Residue-level notes on a 79-residue minibinder against UPF0145 protein CL438_01125

The site on UPF0145 protein CL438_01125, from Acidimicrobiaceae bacterium, poses a mixed chemical problem. Its helices offer nonpolar side chains (Ile31, Val51, Ile58, Val62) set among charged ones (Lys48, Arg54, Glu59). Beside them, a strand from Asn71 to Phe78 presents backbone groups that need hydrogen-bonding partners, and Arg99 adds a further positive charge. A binder must cover the nonpolar patches without leaving the charges and polar backbone unanswered. All structures and outcomes described here are computed predictions; nothing has been measured.

Target sequence, which may be one domain of the protein: MDLYTIDSIAGTPLGLVTGSTIKTKDIVKDIGAGLKGLVGGKLGSYEKLMVEARTEAIEQMVSQAEALGANAIVGVRFESTEVAAGAAEILAYGTAIKR

Starting binder sequence: GIEIEIIPGEGGFELVIRNKNGNERSLKPTTLLQIAVLTFMVDEFEKNGKDSDEEFEKLYEEMKKALKEVREEEEAEAQ

Predicted structure:
């Protein structure tokens, strides 16, 4: 098993950065056409909703990192769930660093 | 699992993926939608539980194809 070390980050950690959003179907209508070919045309409305919500969560996370003076975000992860029929919640997070 | 790194820059981003064996690949998305699609693909890949170097390279090739397709669709919609 290969282990990751602090040396692979190569920078000064500035802190945890996060973004979150909740989206409904009527908010995400515009991205459906852009995704149709990506998974063989099988991307359903739930997946489209998740991608749109992810976009907003990423924007928030990146904005936080830039406000901290970071030039990279490492260890980026996403948590997603359907919170109701036709709604999704996305959390994006990572460690902002300056290298 | 697959580690993800996002490097904001002038005019876009560098997105880096790295598997447990230390193989590293990068892409250059220019929009947040492109990042969202690419990271969604990584998450879907991880659900399947396969993380050999061969499968990681295959993921990277699919991500490159997806990036091109999303970029072309965005350009077509913008006119």
């Amino acid at each position: 098993m290969d282990l990751y070390t602090i040396d692979s980050i190569a920078g000064t950690p500035l802190g945890l950065v996060t973004g979150s959003t909740i989206k409904t179907k009527d908010i995400v209508k515009d991205i459906g056409a852009g995704l149709k070919g990506l998974v063989g045309g099988k991307l359903g409305s739930y997946e489209k909703l998740m991608v749109e919500a992810r976009t907003e969560a990423i924007e928030q996370m990146v904005s936080q990192a830039e406000a901290l003076g970071a030039n990279a975000i490492v260890g980026v992860r996403f948590e997603s769930t359907e919170v109701a029929a036709g709604a999704a919640e996305i959390l994006a997070y990572g460690t902002a660093i300056k290298r | 699992g697959i580690e993800i790194e996002i490097i904001p820059g002038e005019g876009g981003f560098e997105l880096v993926i790295r598997n447990k064996n230390g193989n590293e690949r990068s892409l250059k998305p220019t929009t947040l939608l492109q990042i969202a699609v690419l990271t969604f693909m990584v998450d879907e890949f991880e659900k399947n539980g396969k993380d050999s170097d061969e499968e990681f390279e295959k993921l990277y090739e699919e991500m490159k194809k997806a990036l091109k397709e999303v970029r072309e669709e965005e350009e077509a919609e913008a006119q």

In the starting model, binder strand 1 pairs with the target strand: the backbones of Ile4 and Ile6 hydrogen-bond with target Val76, Gly75 and Ile73, while Glu5 forms a salt bridge with target Arg99. Pro8 rests on target Val62. Binder helix 1 supplies Leu32, Ile35, Ala36, Val37, Thr39, Phe40 and Asp43, the last salt-bridged to target Arg54. Helix 2 touches the target mainly through Glu73, at Gly34. Each trial below modifies the template, meaning the best design so far, and a variant replaces the template only if it is predicted to be better.

Trial 1 places glutamate in place of Lys20, tryptophan in place of Met41, arginine in place of Glu69 and asparagine in place of Glu73. The variant is predicted to be a far weaker binder than the template, and the model finds no reliable placement for it. In the template, Lys20 and Met41 make no lasting contact, Glu69 lightly touches target Gly37 and Leu38, and Glu73 lies against Gly34. Arginine may be unwelcome at 69 because target Lys42 and Lys48 already make this area positive, but the four substitutions are not separated.

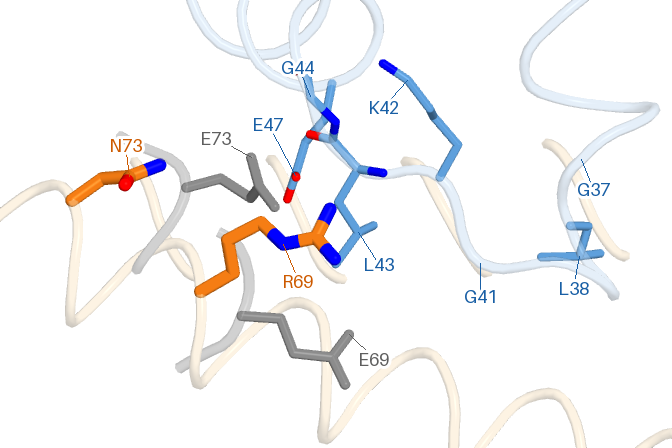
Binder substitutions E69R and E73N near target Leu38, Lys42 and Leu43, with the old side chains gray, the new ones orange and the target's residues blue. Each close-up shows one of several predicted models, with close polar atoms joined by dashes; the description keeps to bonds found in a majority of the models.

Trial 2 combines aspartate in place of Glu3, phenylalanine in place of Arg18, phenylalanine in place of Ile35 and glutamate in place of Ala66. It seems that this set, placed in the template, is strongly unfavorable to predicted binding. Ile35 sits on helix 1 against target Ile58; Glu3 and Ala66 only graze Arg77 and Leu38, and Arg18 is free. No dependable pose remains. The larger phenylalanine ring may not fit where Ile35 meets Ile58, though any of the four could be responsible.

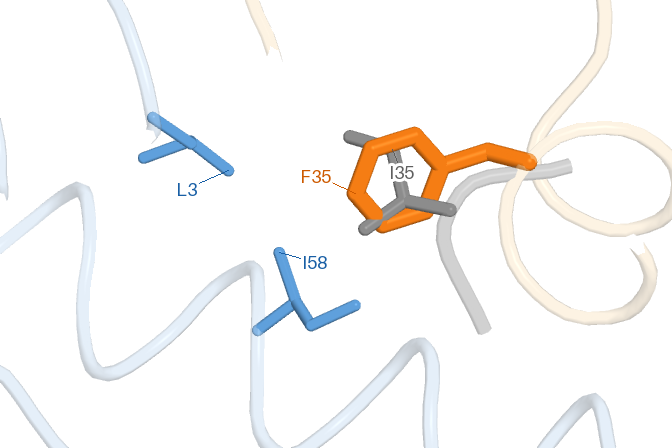
Binder substitution I35F beside target Leu3 and Ile58.

Trial 3 introduces tyrosine in place of Glu3, aspartate in place of Pro8, glutamate in place of Asp43 and lysine in place of Glu69. After these substitutions, the binder is expected to show a large loss in affinity relative to the template. Pro8 covers target Val62 and Asp43 pairs with Arg54, whereas Glu3 and Glu69 are marginal. The variant has no trustworthy pose in which to look for replacement contacts. One plausible cause is the charge that aspartate brings to nonpolar Val62.

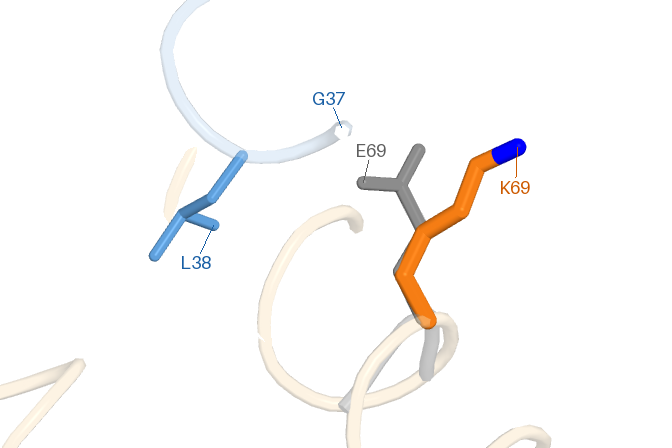
Binder substitution E69K near target Gly37 and Leu38, with the variant laid onto the earlier design's pose.

Trial 4 puts leucine in place of Pro8 and aspartate in place of Glu57. This variant is predicted to be a far stronger binder than the template, and it becomes the new template. Leu8 keeps the contact with target Val62, adds one with Asn71, and its backbone now hydrogen-bonds with that of Asn71. Residue 57, on helix 2, makes no lasting contact before or after, so the visible changes all lie at position 8, where a flexible nonpolar side chain appears to suit Val62.

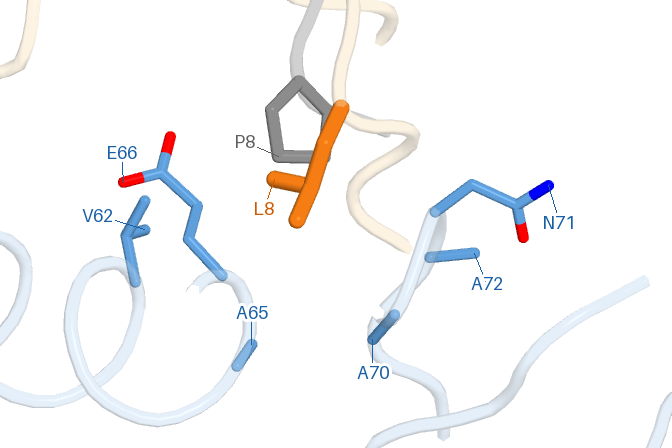
Binder substitution P8L near target Val62, Ala65 and Asn71.

Trial 5 sets lysine in place of Ile4, leucine in place of Ala36, glutamine in place of Glu69 and aspartate in place of Glu73. It seems that the combination is highly unfavorable to modelled binding, and the template stands. Ile4 had covered target Val76 while its backbone bonded with Gly75 and Val76; Ala36 had lain against Arg54 and Thr55. Residues 69 and 73 have no lasting contact in this template. The variant's placement is unreliable. Lysine's charge is probably a poor match for nonpolar Val76.

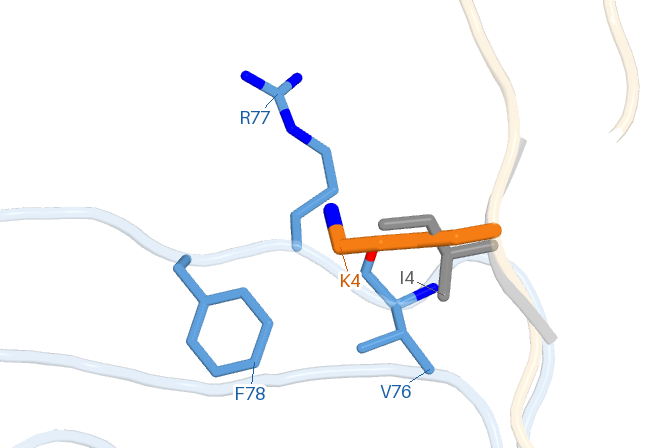
Binder substitution I4K near target Val76, Arg77 and Phe78, with the variant laid onto the earlier design's pose.

Trial 6 tests arginine in place of Ile4, isoleucine in place of Leu32, leucine in place of Glu44 and lysine in place of Glu73. After the change, the binder is predicted to suffer a large loss in affinity relative to the template. Leu32 leans on target Glu59, while Glu44 and Glu73 are without steady partners. Again no pose can be relied on. Arginine, like lysine, would bring a positive charge to the nonpolar contact with Val76, but its share of the loss cannot be isolated.

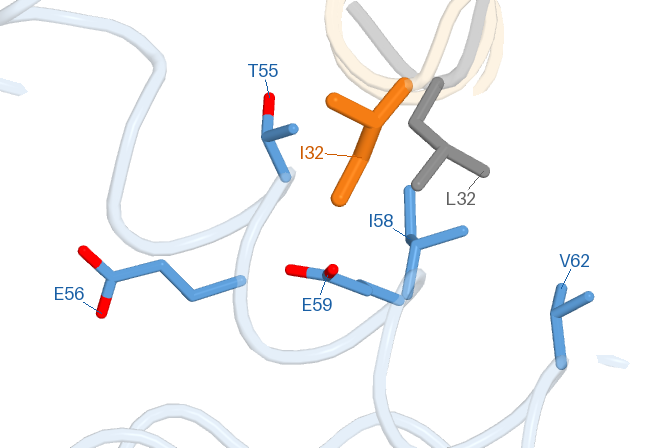
Binder substitution L32I near target Thr55, Ile58 and Glu59, with the variant laid onto the earlier design's pose.

Trial 7 places valine in place of Ile4 and methionine in place of Lys65. The variant is predicted to be about equal to the template in binding, so the template is kept. Val4 preserves both the backbone bonds with target Gly75 and Val76 and the contact with Val76. Met65 makes only faint contact with Val39. Elsewhere, binder Val70 reaches Leu43 and Glu77 pairs with Lys48. Valine is nonpolar and only slightly smaller than isoleucine, which probably explains the tolerance.

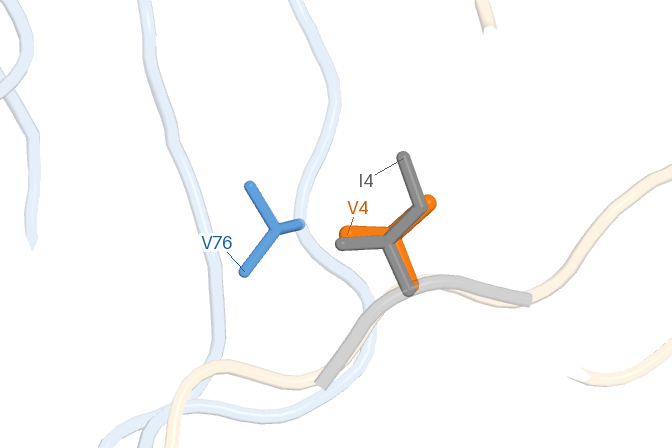
Binder substitution I4V against target Val76.

Trial 8 brings in tryptophan in place of Ile35, methionine in place of Val37, tryptophan in place of Asp43 and methionine in place of Glu69. It seems that this group is markedly unfavorable to predicted binding. The template has Ile35 on target Ile58, Val37 on Leu38 and Asp43 salt-bridged to Arg54, with Glu69 idle. None of these contacts can be traced in the variant, whose pose is uncertain. Tryptophan at 43 lacks the negative charge that answers Arg54, a likely part of the problem.

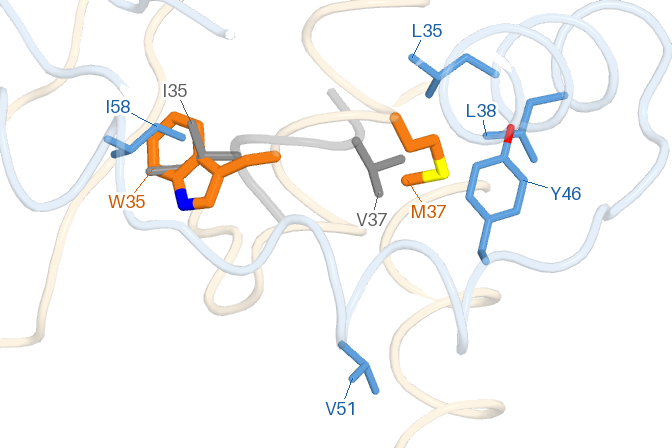
Binder substitutions I35W and V37M near target Leu38, Val51 and Ile58.

Trial 9 uses aspartate in place of both Glu5 and Glu73. After these substitutions, the binder is expected to show near parity in affinity with the template, which does not change. Asp5 still touches target Val74, but it exchanges the salt bridge with Arg99 for a side-chain hydrogen bond to the backbone of Gly75. Residue 73 is without steady contact in either form. The new hydrogen bond may compensate for the lost salt bridge.

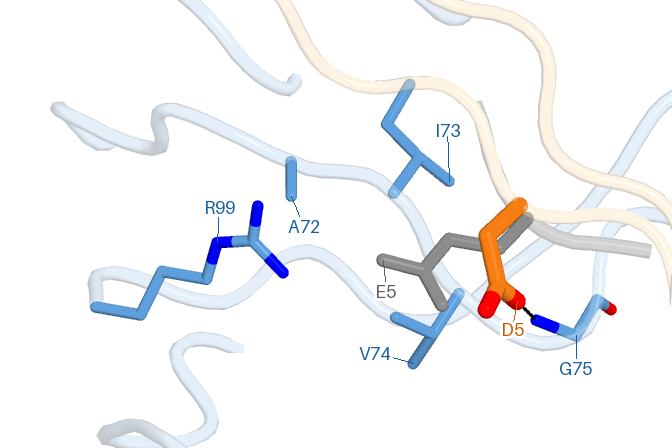
Binder substitution E5D near target Val74, Gly75 and Arg99.

Trial 10 has lysine in place of Glu5, valine in place of Ile7, valine in place of Phe13 and leucine in place of Lys65. The variant is predicted to be a far weaker binder than the template. Glu5 had contacted target Val74 and paired with Arg99; Ile7 and Phe13 had made slight contacts, with Asn71 and Ala72 and with Val62 respectively. Lys65 had made none. The variant gives no firm pose. Lysine at 5 would probably repel Arg99, since both are positive, although three other substitutions accompany it.

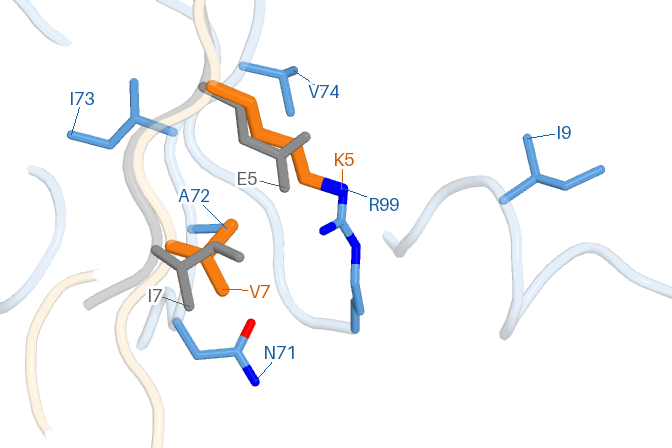
Binder substitutions E5K and I7V near target Asn71, Val74 and Arg99, with the variant laid onto the earlier design's pose.

Trial 11 pairs leucine in place of Ala36 with tryptophan in place of Phe40. It seems that the pair, placed in the template, is very unfavorable to modelled binding. Ala36 sits close to target Arg54 and Thr55, and Phe40 covers Leu35 and Arg54. With both enlarged, the model no longer commits to a placement. Added bulk on this face of helix 1 is a reasonable suspect, but the trial does not show which residue matters more.

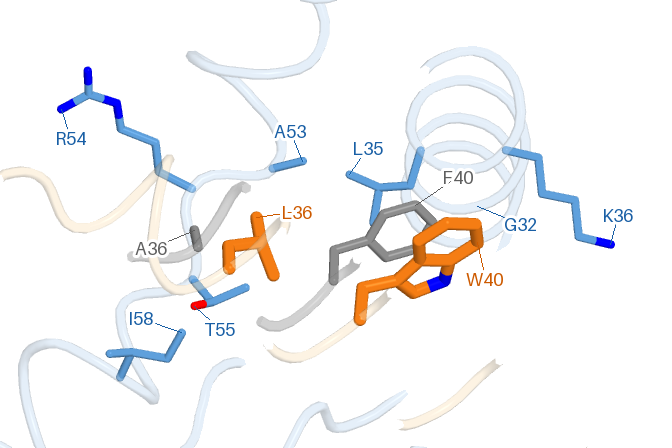
Binder substitutions F40W and A36L near target Leu35, Arg54 and Thr55.

Trial 12 installs proline in place of Leu32, leucine in place of Phe40, glutamine in place of Glu44 and alanine in place of Lys65. After the change, the binder is predicted to gain affinity over the template, and all four substitutions are carried forward. Pro32 still contacts target Glu59. Leu40 keeps Leu35 and Arg54 and adds Ile31. The Gln44 side chain hydrogen-bonds to the backbone of Gly32 and touches Gly34, where Glu44 had no partner. Residue 65 remains uninvolved. The new polar contact may help, but the credit is shared.

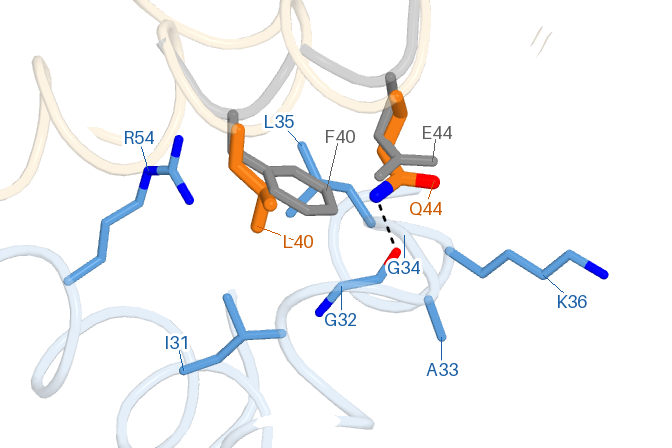
Binder substitutions F40L and E44Q near target Ile31, Gly32, Gly34 and Leu35.

Trial 13 puts tyrosine in place of Glu46 and serine in place of Glu69. The variant is predicted to be nearly indistinguishable from the template in binding, and the template is retained. Glu46 gives up only a faint touch on target Arg77. Ser69 stays against Gly41, as Glu69 had, and binder Leu40 additionally meets Gly34. The contact at 69 evidently does not need a charge in this model.

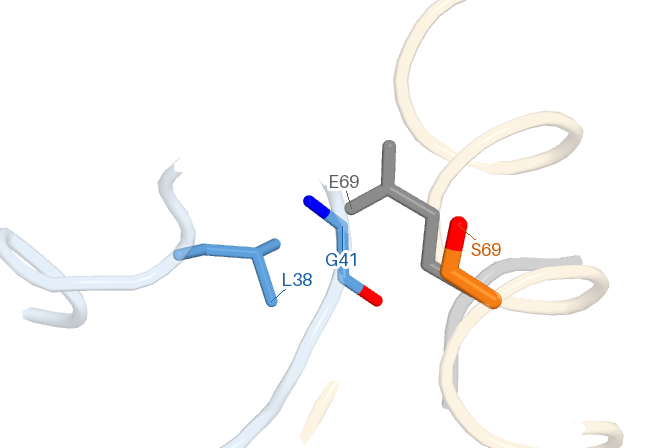
Binder substitution E69S near target Leu38 and Gly41.

Trial 14 joins leucine in place of Phe13 to valine in place of Pro32. It seems that the two together are unfavorable to predicted binding. Leu13 loses the contact that Phe13 made with target Val62. Val32, by contrast, touches Thr55 and Ile58 as well as Glu59. Other contacts disappear, including those of Leu40 with Ile31 and Gln44 with Gly34. Leucine, smaller than phenylalanine, may not span the gap to Val62; the extra contacts of Val32 do not rescue the variant.

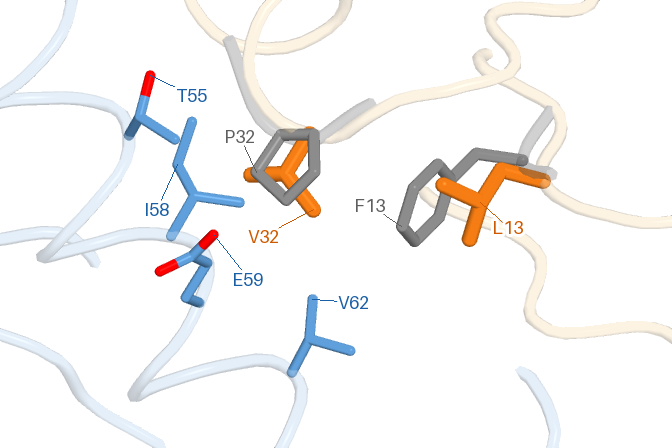
Binder substitutions P32V and F13L near target Thr55, Ile58, Glu59 and Val62.

Trial 15 places serine in place of Glu5 and glutamine in place of Glu73. After these substitutions, the binder is expected to show a clear loss in affinity relative to the template. Ser5 keeps target Val74 but not the salt bridge with Arg99. In this template Glu73 is well engaged, with a salt bridge to Lys48 and a side-chain hydrogen bond to the backbone of Leu43; Gln73 merely brushes Lys48. Both replacements are uncharged, so neither can answer its positive partner as glutamate does.

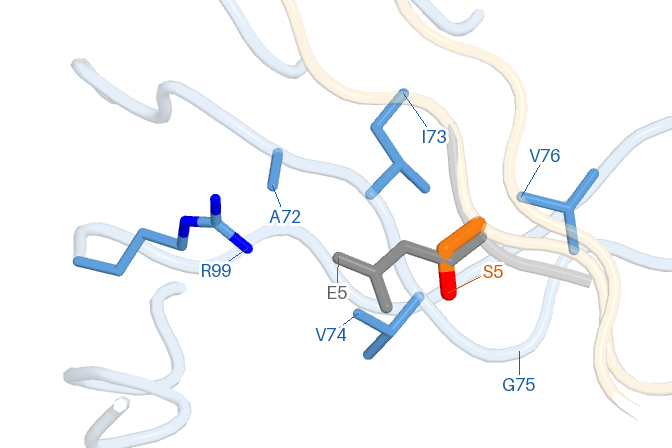
Binder substitution E5S near target Val74, Gly75 and Arg99.

Trial 16 uses serine in place of Gly1, tyrosine in place of Phe13, glutamate in place of Lys28 and glutamate in place of Lys58. The variant is predicted to bind about as well as the template, which remains in place. Tyr13 holds only a light contact with target Val62, and Gln44 loses its contact with Gly34. Residues 1, 28 and 58 touch nothing steadily in either version. Tyrosine keeps an aromatic ring near Val62, which may be why the change is tolerated.

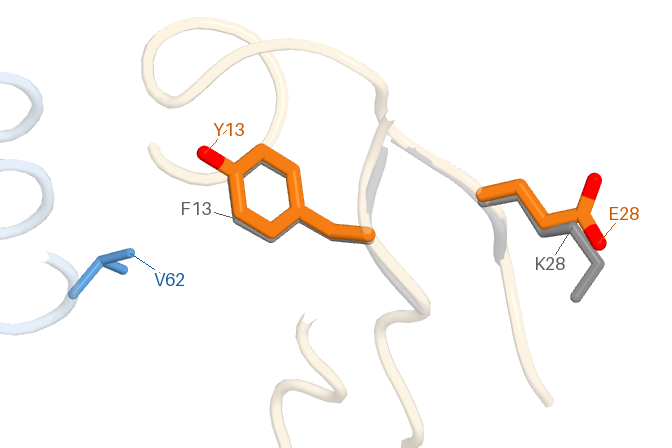
Binder substitutions F13Y and K28E, with target Val62.

Trial 17 tests alanine in place of Pro32, leucine in place of Gln44, alanine in place of Lys47 and isoleucine in place of Val70. It seems that this set is severely unfavorable to modelled binding. In the template, the side chains of Gln44 and Lys47 both hydrogen-bond to the backbone of target Gly32, Pro32 touches Glu59, and Val70 skims Leu38. The variant lacks a credible pose. Leucine and alanine side chains cannot form such hydrogen bonds, which may account for part of the loss.

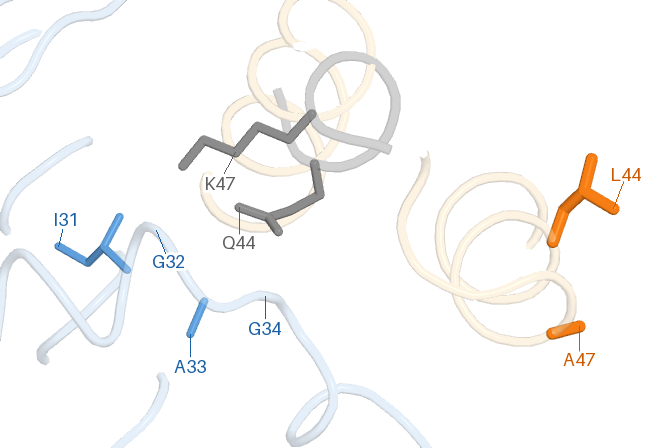
Binder substitutions Q44L and K47A near target Gly32, Ala33 and Gly34, with the variant laid onto the earlier design's pose.

Trial 18 sets alanine in place of Ile4 and glutamine in place of Glu77. After the change, the binder is predicted to lose affinity relative to the template. Ala4 keeps a backbone bond with target Val76 but not the side-chain contact, and Gln77 trades the salt bridge with Lys48 for a slight touch on Asp30. The whole pose shifts, and Leu40 loses Ile31 and Leu35. Alanine is probably too small to cover Val76, though residue 77 changes as well.

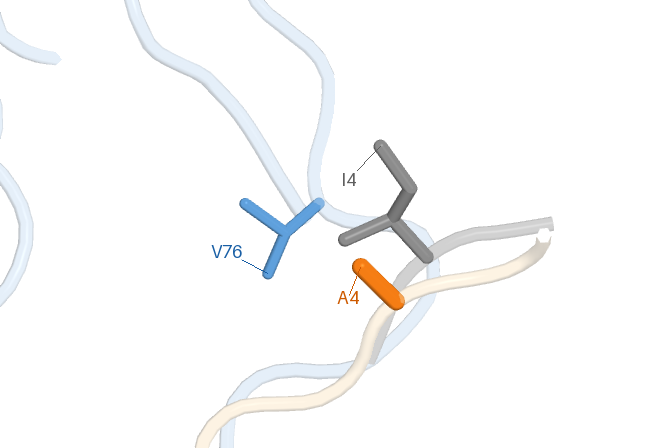
Binder substitution I4A against target Val76.

Trial 19 places isoleucine in place of Leu40 and aspartate in place of Glu77. The variant is predicted to be a stronger binder than the template, and both substitutions are adopted. Ile40 retains target Ile31, Leu35 and Arg54 and adds Gly34 and Val51. Asp77 only lightly touches Lys48, where Glu77 had a salt bridge. Binder Ala66 gains Leu38, while Glu69 leaves Gly41. The broader nonpolar contact at 40 is the likelier source of the gain, but the two changes were made together.

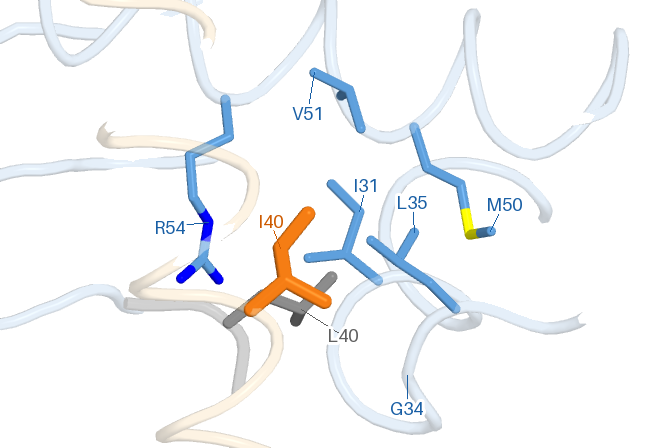
Binder substitution L40I near target Ile31, Leu35, Val51 and Arg54.

The trial 19 variant is the best design overall, predicted to be far better than the start, with a confidently modelled interface.

Final binder sequence: GIEIEIILGEGGFELVIRNKNGNERSLKPTTPLQIAVLTIMVDQFEKNGKDSDEEFDKLYEEMKAALKEVREEEEADAQ

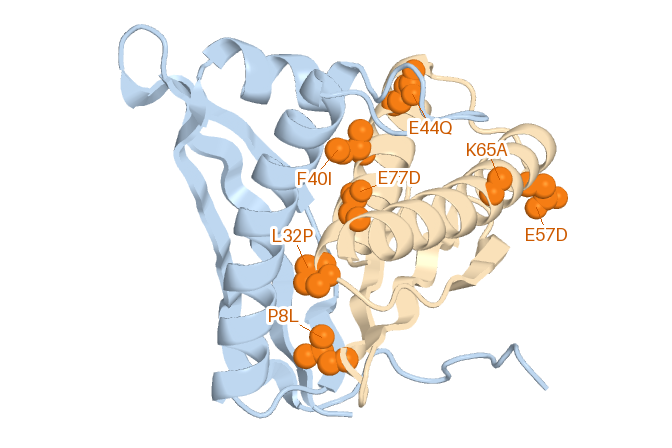
The whole final complex, with the target pale blue, the binder pale orange and the side chains that differ from the start shown as orange spheres.

Taken together, the predictions favor a binder that pairs its first strand with the target strand and lays a closely fitted helix across the nonpolar patch. At position 4, a medium-sized nonpolar side chain is favored: isoleucine and valine serve about equally, alanine accompanies a loss, and lysine and arginine appear only in sets that fail badly. Position 5 favors a negative charge near target Arg99, with aspartate an acceptable alternative to glutamate. Position 8 favors leucine against Val62 and Asn71, and position 13 an aromatic ring.

On helix 1, position 40 favors a branched nonpolar side chain, isoleucine above all, among Ile31, Leu35 and Val51. The predictions also favor keeping Ile35, the small Ala36 and the Asp43 partner of Arg54, since every set that alters them does much worse, although none of these residues was tested alone. Position 44 favors glutamine, which can bond to the target backbone; leucine there occurs only in failing sets. Proline at 32 belongs to a successful set, but its own effect is unresolved.

On helix 2, Glu73 is worth keeping once it engages Lys48 and the Leu43 backbone, whereas position 69 tolerates serine. What to avoid, on these predictions, is positive charge facing Arg99 or Val76, a charge against Val62, and extra bulk where helix 1 lies close to the target.